# Reshaping a minibinder against a DUF4440 domain-containing protein

Our target is a DUF4440 domain-containing protein.

Target sequence: MEIDRPEVVAEVAAAFAAYEAALVAGEPDRIVEFFWQSPETVRYGIADQQTGIEEQRAWRWAQPPLPAGRRLRDTRITTFGADYAVVNTLFEYPGGTVAGRQSQTWVRLPAGWRIVAAHVSEPAASVVGRDR

Starting binder: SERERRLAELRRELDRILEESARLAEEAAKYDPKLARLIRLMIKYGKQALEYYVARGDVEGAEALVENHRKKFPEPIEMLEEAKR

Predicted structure:
Amino acid sequence: MEIDRPEVVAEVAAAFAAYEAALVAGEPDRIVEFFWQSPETVRYGIADQQTGIEEQRAWRWAQPPLPAGRRLRDTRITTFGADYAVVNTLFEYPGGTVAGRQSQTWVRLPAGWRIVAAHVSEPAASVVGRDR
Amino acid sequence: SERERRLAELRRELDRILEESARLAEEAAKYDPKLARLIRLMIKYGKQALEYYVARGDVEGAEALVENHRKKFPEPIEMLEEAKR
């Protein structure tokens, strides 16, 4: 199994960039199409979770547009063979917001690269030394 | 506090929109069960998002959430009317 074939990394990078553009544009129907269209697709969000694409479609409809100024940093794309990838990134907003974290599993399906699982999180305010 | 009062106002406003959506879901169930399920999920996620913003004291986020729901509320109504045809 070849890791990080340049052409495969480039394909995933392009798909990820297109996903990020849809997310920033606040286009729910576009965003959902980057996901595996299956009852098995899972997303764990900061405040919620969706099991299956239909729950995610409803969730995307219910969300307001993201705040302005979203930036990504430390984006890491790793590919395994031609059909599997993991994308990890931090994301930030202006005003000193603590960086959020995204992890995505991408698979090359017949229709193209799709997100099959996703996690989004923020560090808890009490993580550092304010235990109960 | 002023923040707590504002968040309570926003909760009441969202609750009114979501209650109306719940009545739409009941009606939609007579014509299109998939639409009814979709509307019920939209209600669930609206409530979850509000609780997230309230728990953080995030008035701006809650305001954006309520405004988004106010603007989008006509869509389920239009979808139901199409389903009746």

Every structure and outcome here is an unverified prediction from a structural model, not a measurement.

## 1. E75R

We begin on the binder's third helix, where Glu75 hydrogen-bonds to the target's Trp61. Upon E75R, the complex is predicted to form less readily.

Arginine finds no lasting partner, and the binder's Pro76 loses Trp61 too. Glutamate can accept a hydrogen bond from tryptophan and arginine cannot, which may explain part of the loss.

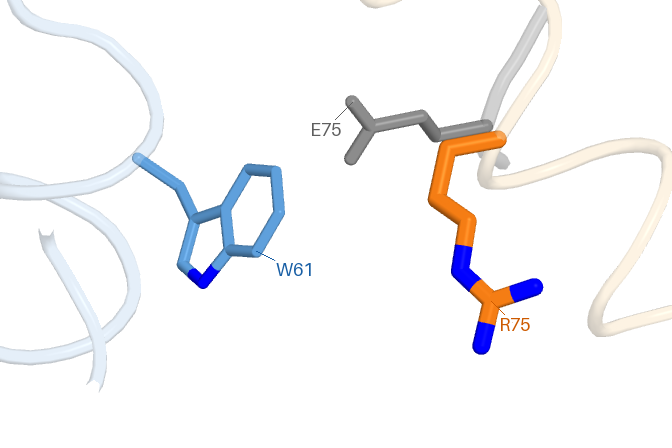
E75R near the target's Trp61, with the old side chain in gray, the new one in orange and target residues in blue. The close-ups each come from a single predicted structure, whose polar contacts are dashed; a bond that most other predictions lack is treated as absent in the text.

## 2. L41N

Leu41, on the binder's second helix, rests against the target's helical residues Glu55 and Ala58. For the L41N mutant, we'd expect binding to be much weaker than the current lead's.

Asparagine only grazes those residues. It is smaller and polar, so it presumably covers this surface poorly.

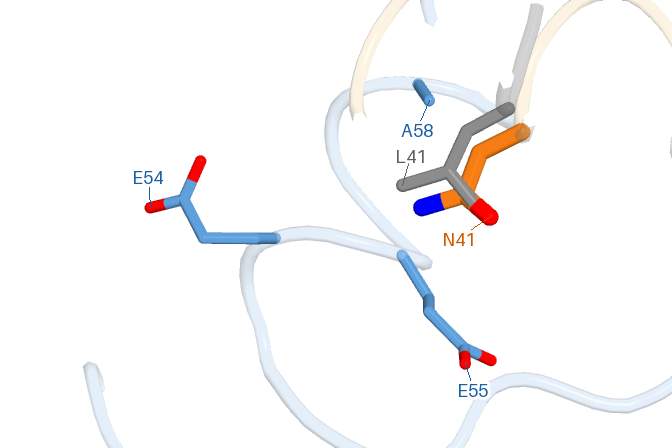
L41N beside the target's Glu54, Glu55 and Ala58.

## 3. Y52F/P76L

Now take two substitutions together. The binder's Tyr52, on helix two, lies against the target's loop residues Ile46 and Ala47, while its Pro76 meets the target's Trp61. For Y52F/P76L, predicted binding improves, and we carry both forward in the current lead.

Both new side chains keep the old partners. The binder's Arg37 gains a salt bridge to the target's Glu54 and its Met42 reaches Ala62, although its Glu75 gives up the bond to Trp61. Phenylalanine may suit the nonpolar loop, and leucine may steady helix three better than proline, but we can't separate their effects.

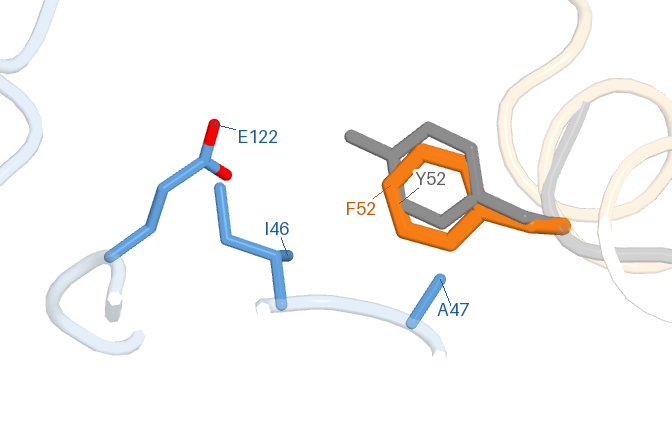
Y52F with the target's Ile46, Ala47 and Glu122.

## 4. Q48S

Gln48, on helix two, leans on Asp48 in a target loop. We alter the binder by Q48S, and its modeled grip loosens considerably.

Serine merely brushes the target's Ala47. The binder's Tyr45 loses its hold on the target's Gln49 and Gln50, and the Arg37 salt bridge disappears. Glutamine's reach may help seat this whole helix.

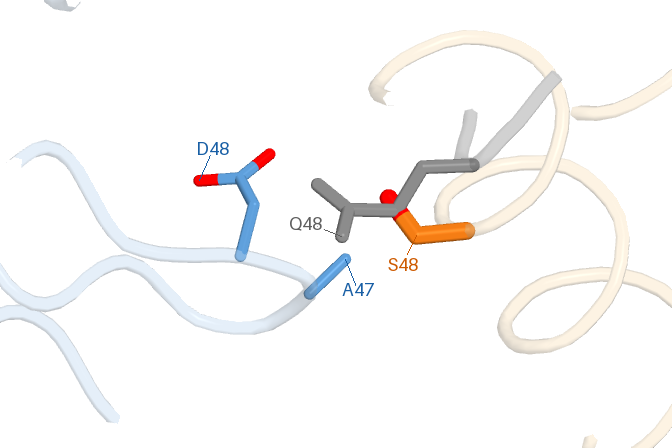
Q48S next to the target's Ala47 and Asp48.

## 5. Y45S

Look next at the binder's Tyr45. Its ring lies against the target's Gln50 and Trp59, and it hydrogen-bonds to Glu55 and the backbone of Gln49. When we model Y45S, it appears to impair binding severely.

Serine keeps just a faint touch on Trp59. Helix two picks up other contacts, including a salt bridge from its Lys44 to the target's Glu55, but helix three loses several along the target's Trp61 to Pro64. Serine likely lacks both the ring's surface and the reach to place its hydroxyl.

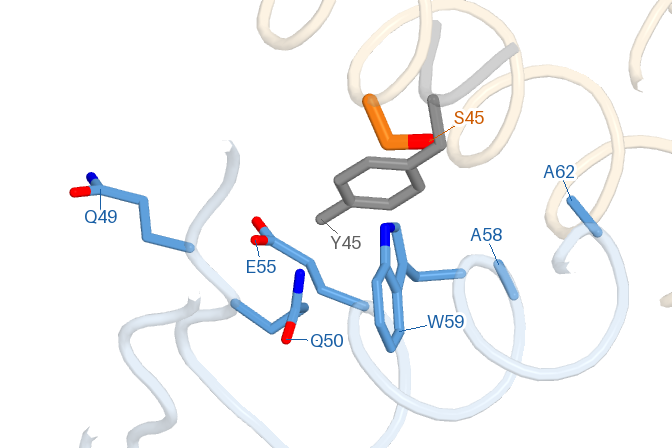
Y45S among the target's Gln49, Gln50, Glu55 and Trp59.

## 6. L65Y

Leu65, on helix three, makes only glancing contact with the target's Ala62 and Pro64. Our model estimates that L65Y greatly diminishes binding.

Tyrosine actually hydrogen-bonds to the target's Gln63 and lies against Gln63 and Pro64. But the binder's Tyr45 loses Gln50 and its bond to Glu55, and the binder's Asn68 loses a bond to the Trp61 backbone. The ring may make room for itself at the expense of more valuable contacts.

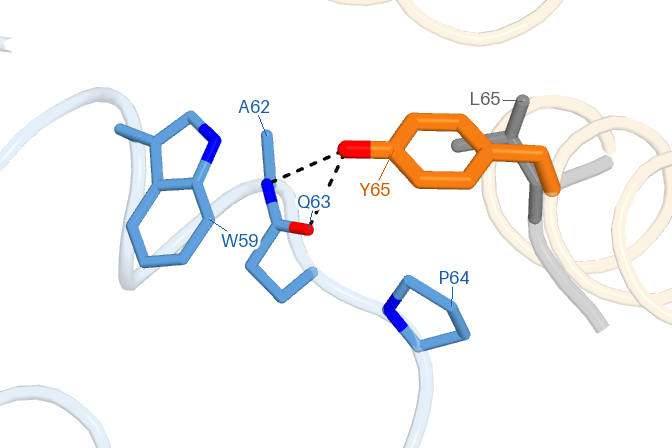
L65Y with the target's Trp59, Ala62, Gln63 and Pro64.

## 7. A64R

Next door, the binder's Ala64 sits against Pro64 in a target loop. Upon A64R, the computed complex forms less readily.

Arginine keeps Pro64 and even reaches the target's Pro67, so the contacts don't explain the decline. Perhaps a long, charged side chain is awkward beside these prolines.

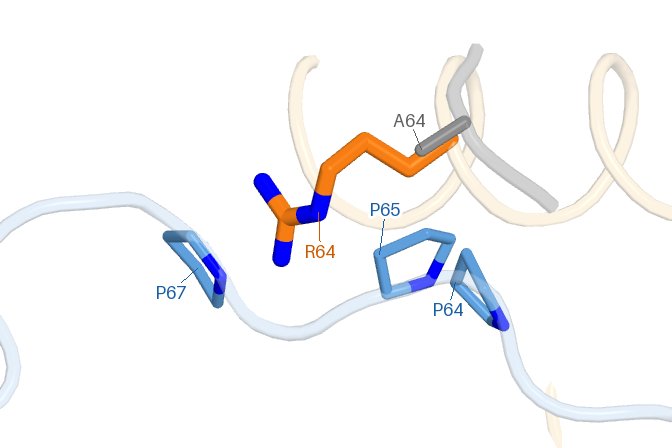
A64R alongside the target's Pro64, Pro65 and Pro67.

## 8. A64E

What about a negative charge where the binder's Ala64 meets the target's Pro64? For A64E, we'd expect far weaker binding than the current lead's.

Glutamate holds no persistent contact with the target. Proline's nonpolar ring offers a carboxylate nothing to pair with, and since both charges fare worse than alanine, a small neutral group seems preferable.

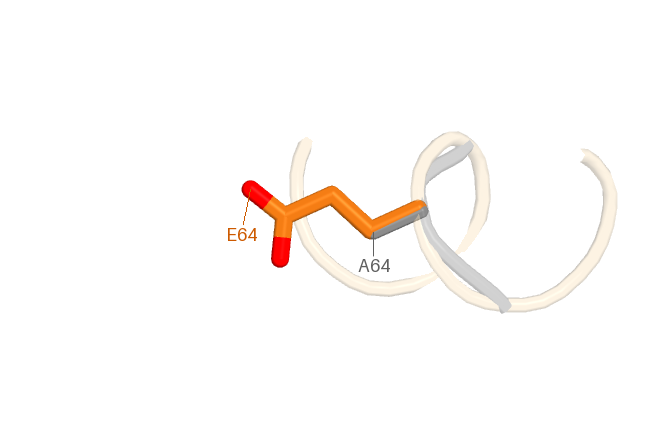
A64E, with the old binder laid onto the new pose and no target residue near enough to draw.

## 9. A64V/L76A

This mutant changes two helix-three residues: Ala64, against the target's Pro64, and Leu76, against its Trp61. For A64V/L76A, predicted binding deteriorates sharply.

The model cannot place the binder reliably, so we have no contacts to interpret. Branched valine might crowd the loop, or alanine might leave Trp61 uncovered; either or both could be responsible.

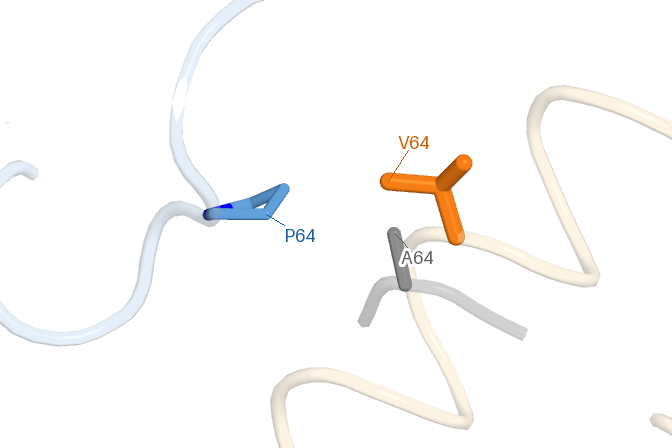
A64V near the target's Pro64.

## 10. L41V

We return to the binder's Leu41 and its target partners, Glu55 and Ala58. With L41V, the binder's computed grip becomes much looser.

Valine keeps only Ala58. New contacts appear elsewhere, but the Arg37 salt bridge goes, as do the binder's Tyr45 contact with Gln50 and its Ala64 contact with Pro64. Taken with asparagine, this suggests the position needs leucine's length as well as its nonpolar character.

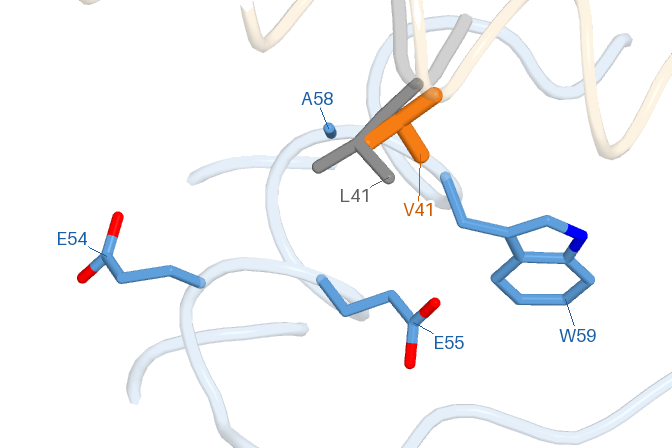
L41V with the target's Glu54, Glu55, Ala58 and Trp59.

## 11. A64Y

Here an aromatic ring replaces the methyl group that the binder's Ala64 presents to the target's Pro64. What we model is A64Y, and it appears to impair binding badly.

No trustworthy arrangement of the complex emerges. Tyrosine can stack on proline, but there may be too little room here, consistent with the other larger side chains tried.

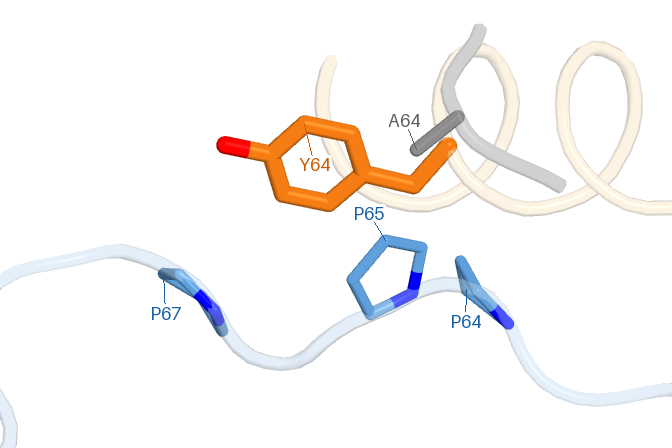
A64Y beside the target's Pro64, Pro65 and Pro67.

## 12. L38K/A64G

Leu38, on helix two, touches the target's Ala58, and Ala64, on helix three, touches its Pro64. Our model estimates that L38K/A64G reduces binding substantially.

Lysine contacts the target's Trp61 instead, glycine hardly reaches Pro64, and the binder's Asn68 loses backbone hydrogen bonds to Trp61 and Gln63. Lysine brings charge to a nonpolar patch and glycine tends to weaken helices, but we can't apportion the loss.

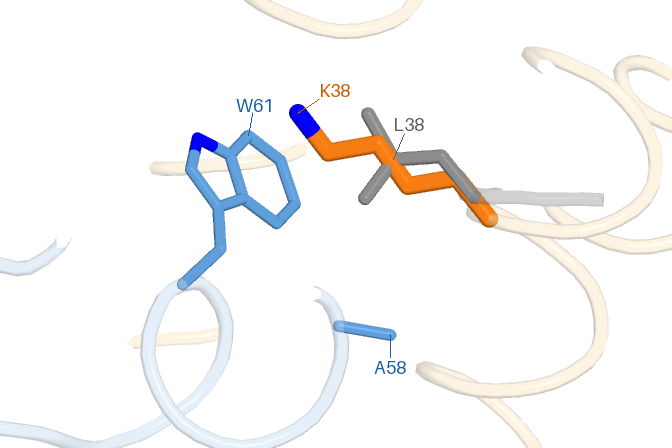
L38K with the target's Ala58 and Trp61.

## 13. R37L

The binder's Arg37, on helix two, forms a salt bridge with the target's Glu54. Upon R37L, the complex is predicted to form about as readily as before, and we keep the current lead.

Leucine makes no sustained contact, while the binder's Leu38 gains Trp61. The bridge may be worth little because water competes for both charges, or the new contact may compensate.

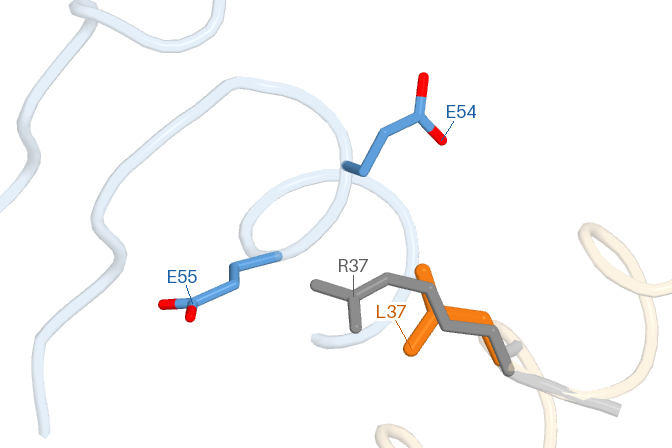
R37L near the target's Glu54 and Glu55.

## 14. H69M

In the current lead, His69 on helix three only skims the target's Ala62. For H69M, we'd expect much weaker binding.

Methionine skims Ala62 too, but the binder's Asn68 loses its hydrogen bond to the target's Trp61 backbone. That alone hardly explains so large a drop. Histidine's polar ring may help organize the neighboring hydrogen bonds.

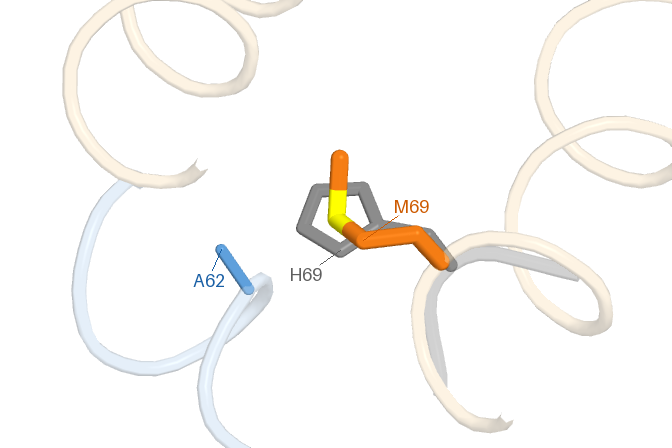
H69M next to the target's Ala62.

## 15. L41A/F52A

Now two helix-two residues become alanine: Leu41, which meets the target's Glu55 and Ala58, and Phe52, which covers its Ile46 and Ala47. For L41A/F52A, binding probably deteriorates a great deal, according to the model.

Ala41 scarcely reaches Ala58, and Ala52 has no stable partner. Between them, the binder's Tyr45 loses Gln49 and Gln50, and its Gln48 loses the target's Asp48. Lost nonpolar surface is the likely cause, though this mutant doesn't isolate Phe52's share.

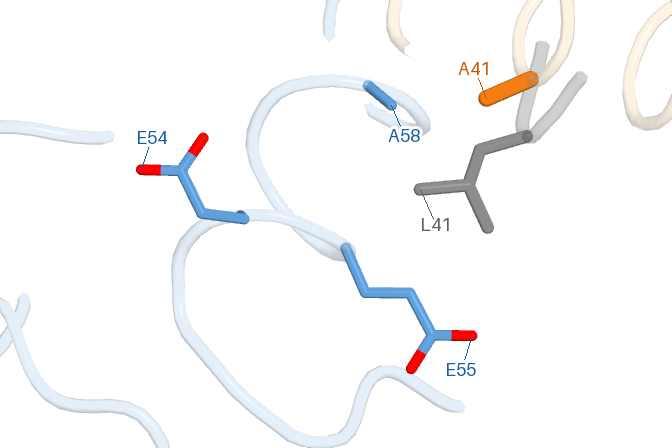
L41A with the target's Glu54, Glu55 and Ala58.

## 16. Q48A

We revisit the binder's Gln48, which rests on the target's Asp48. The substitution is Q48A, and the predicted grip loosens, though less than with serine.

Alanine has no regular contact with the target, but the surrounding contacts survive. Both short side chains give up Asp48, suggesting that length matters; alanine may cost less because it favors a helix more than serine does.

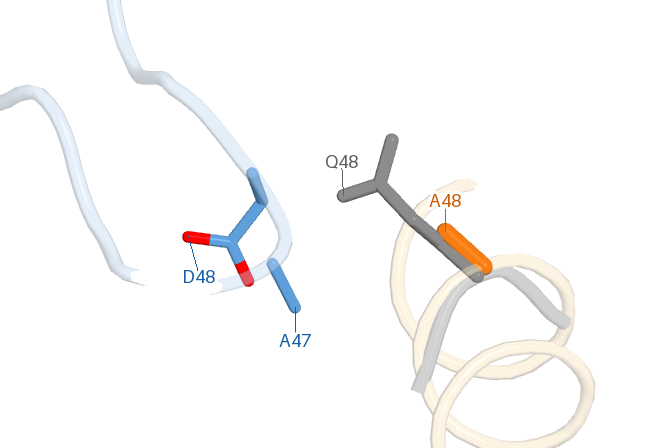
Q48A beside the target's Ala47 and Asp48.

## 17. L38F

Consider the binder's Leu38 on its own, lying against the target's Ala58. When we model L38F, it appears to enhance binding, and this mutant becomes the current lead.

Phenylalanine spans the target's Arg57, Ala58 and Trp61, and the binder's His69 gains a hydrogen bond to the Ala62 backbone. The broad ring plausibly covers surface that leucine left open.

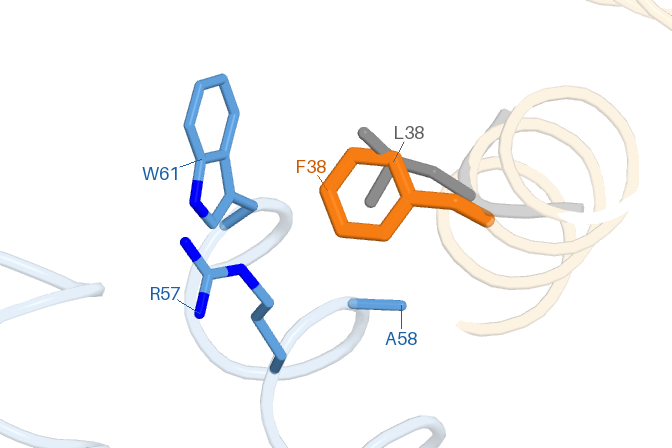
L38F against the target's Arg57, Ala58 and Trp61.

## What this target wants

Our best design carries L38F/Y52F/P76L. It is predicted to bind far better than the starting binder, with a confidently modeled interface.

Final binder: SERERRLAELRRELDRILEESARLAEEAAKYDPKLARFIRLMIKYGKQALEFYVARGDVEGAEALVENHRKKFPELIEMLEEAKR

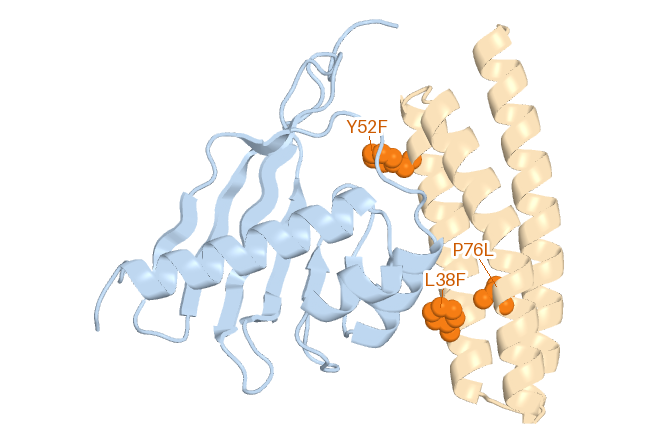
The final complex, with the target in pale blue, the binder in pale orange and the changed side chains as orange spheres.

On the binder's second helix, the predictions favor substantial nonpolar side chains over the target's helix: aromatic Phe38, full-length Leu41 and, though we never vary it, Met42. Tyr45 supplies both a ring and hydrogen bonds. Gln48 appears to need its reach toward the target's Asp48, and Phe52 covers Ile46 and Ala47. Arg37's salt bridge looks dispensable, while the one from the binder's Arg56 to the target's Glu122 is untested.

On the third helix, they favor small Ala64 and moderately sized Leu65 beside the target's Pro64. The binder's Asn68, His69 and Lys72 hydrogen-bond to the target's backbone from Trp61 to Gln63. Glutamate is preferred to arginine at binder position 75, and Leu76 is supported only in combination with Phe52.

The predictions argue against shortening binder residues 41, 45 or 48, putting bulk or charge at 64, tyrosine at 65 or methionine at 69. They favor added contact where it leaves the neighboring interactions intact.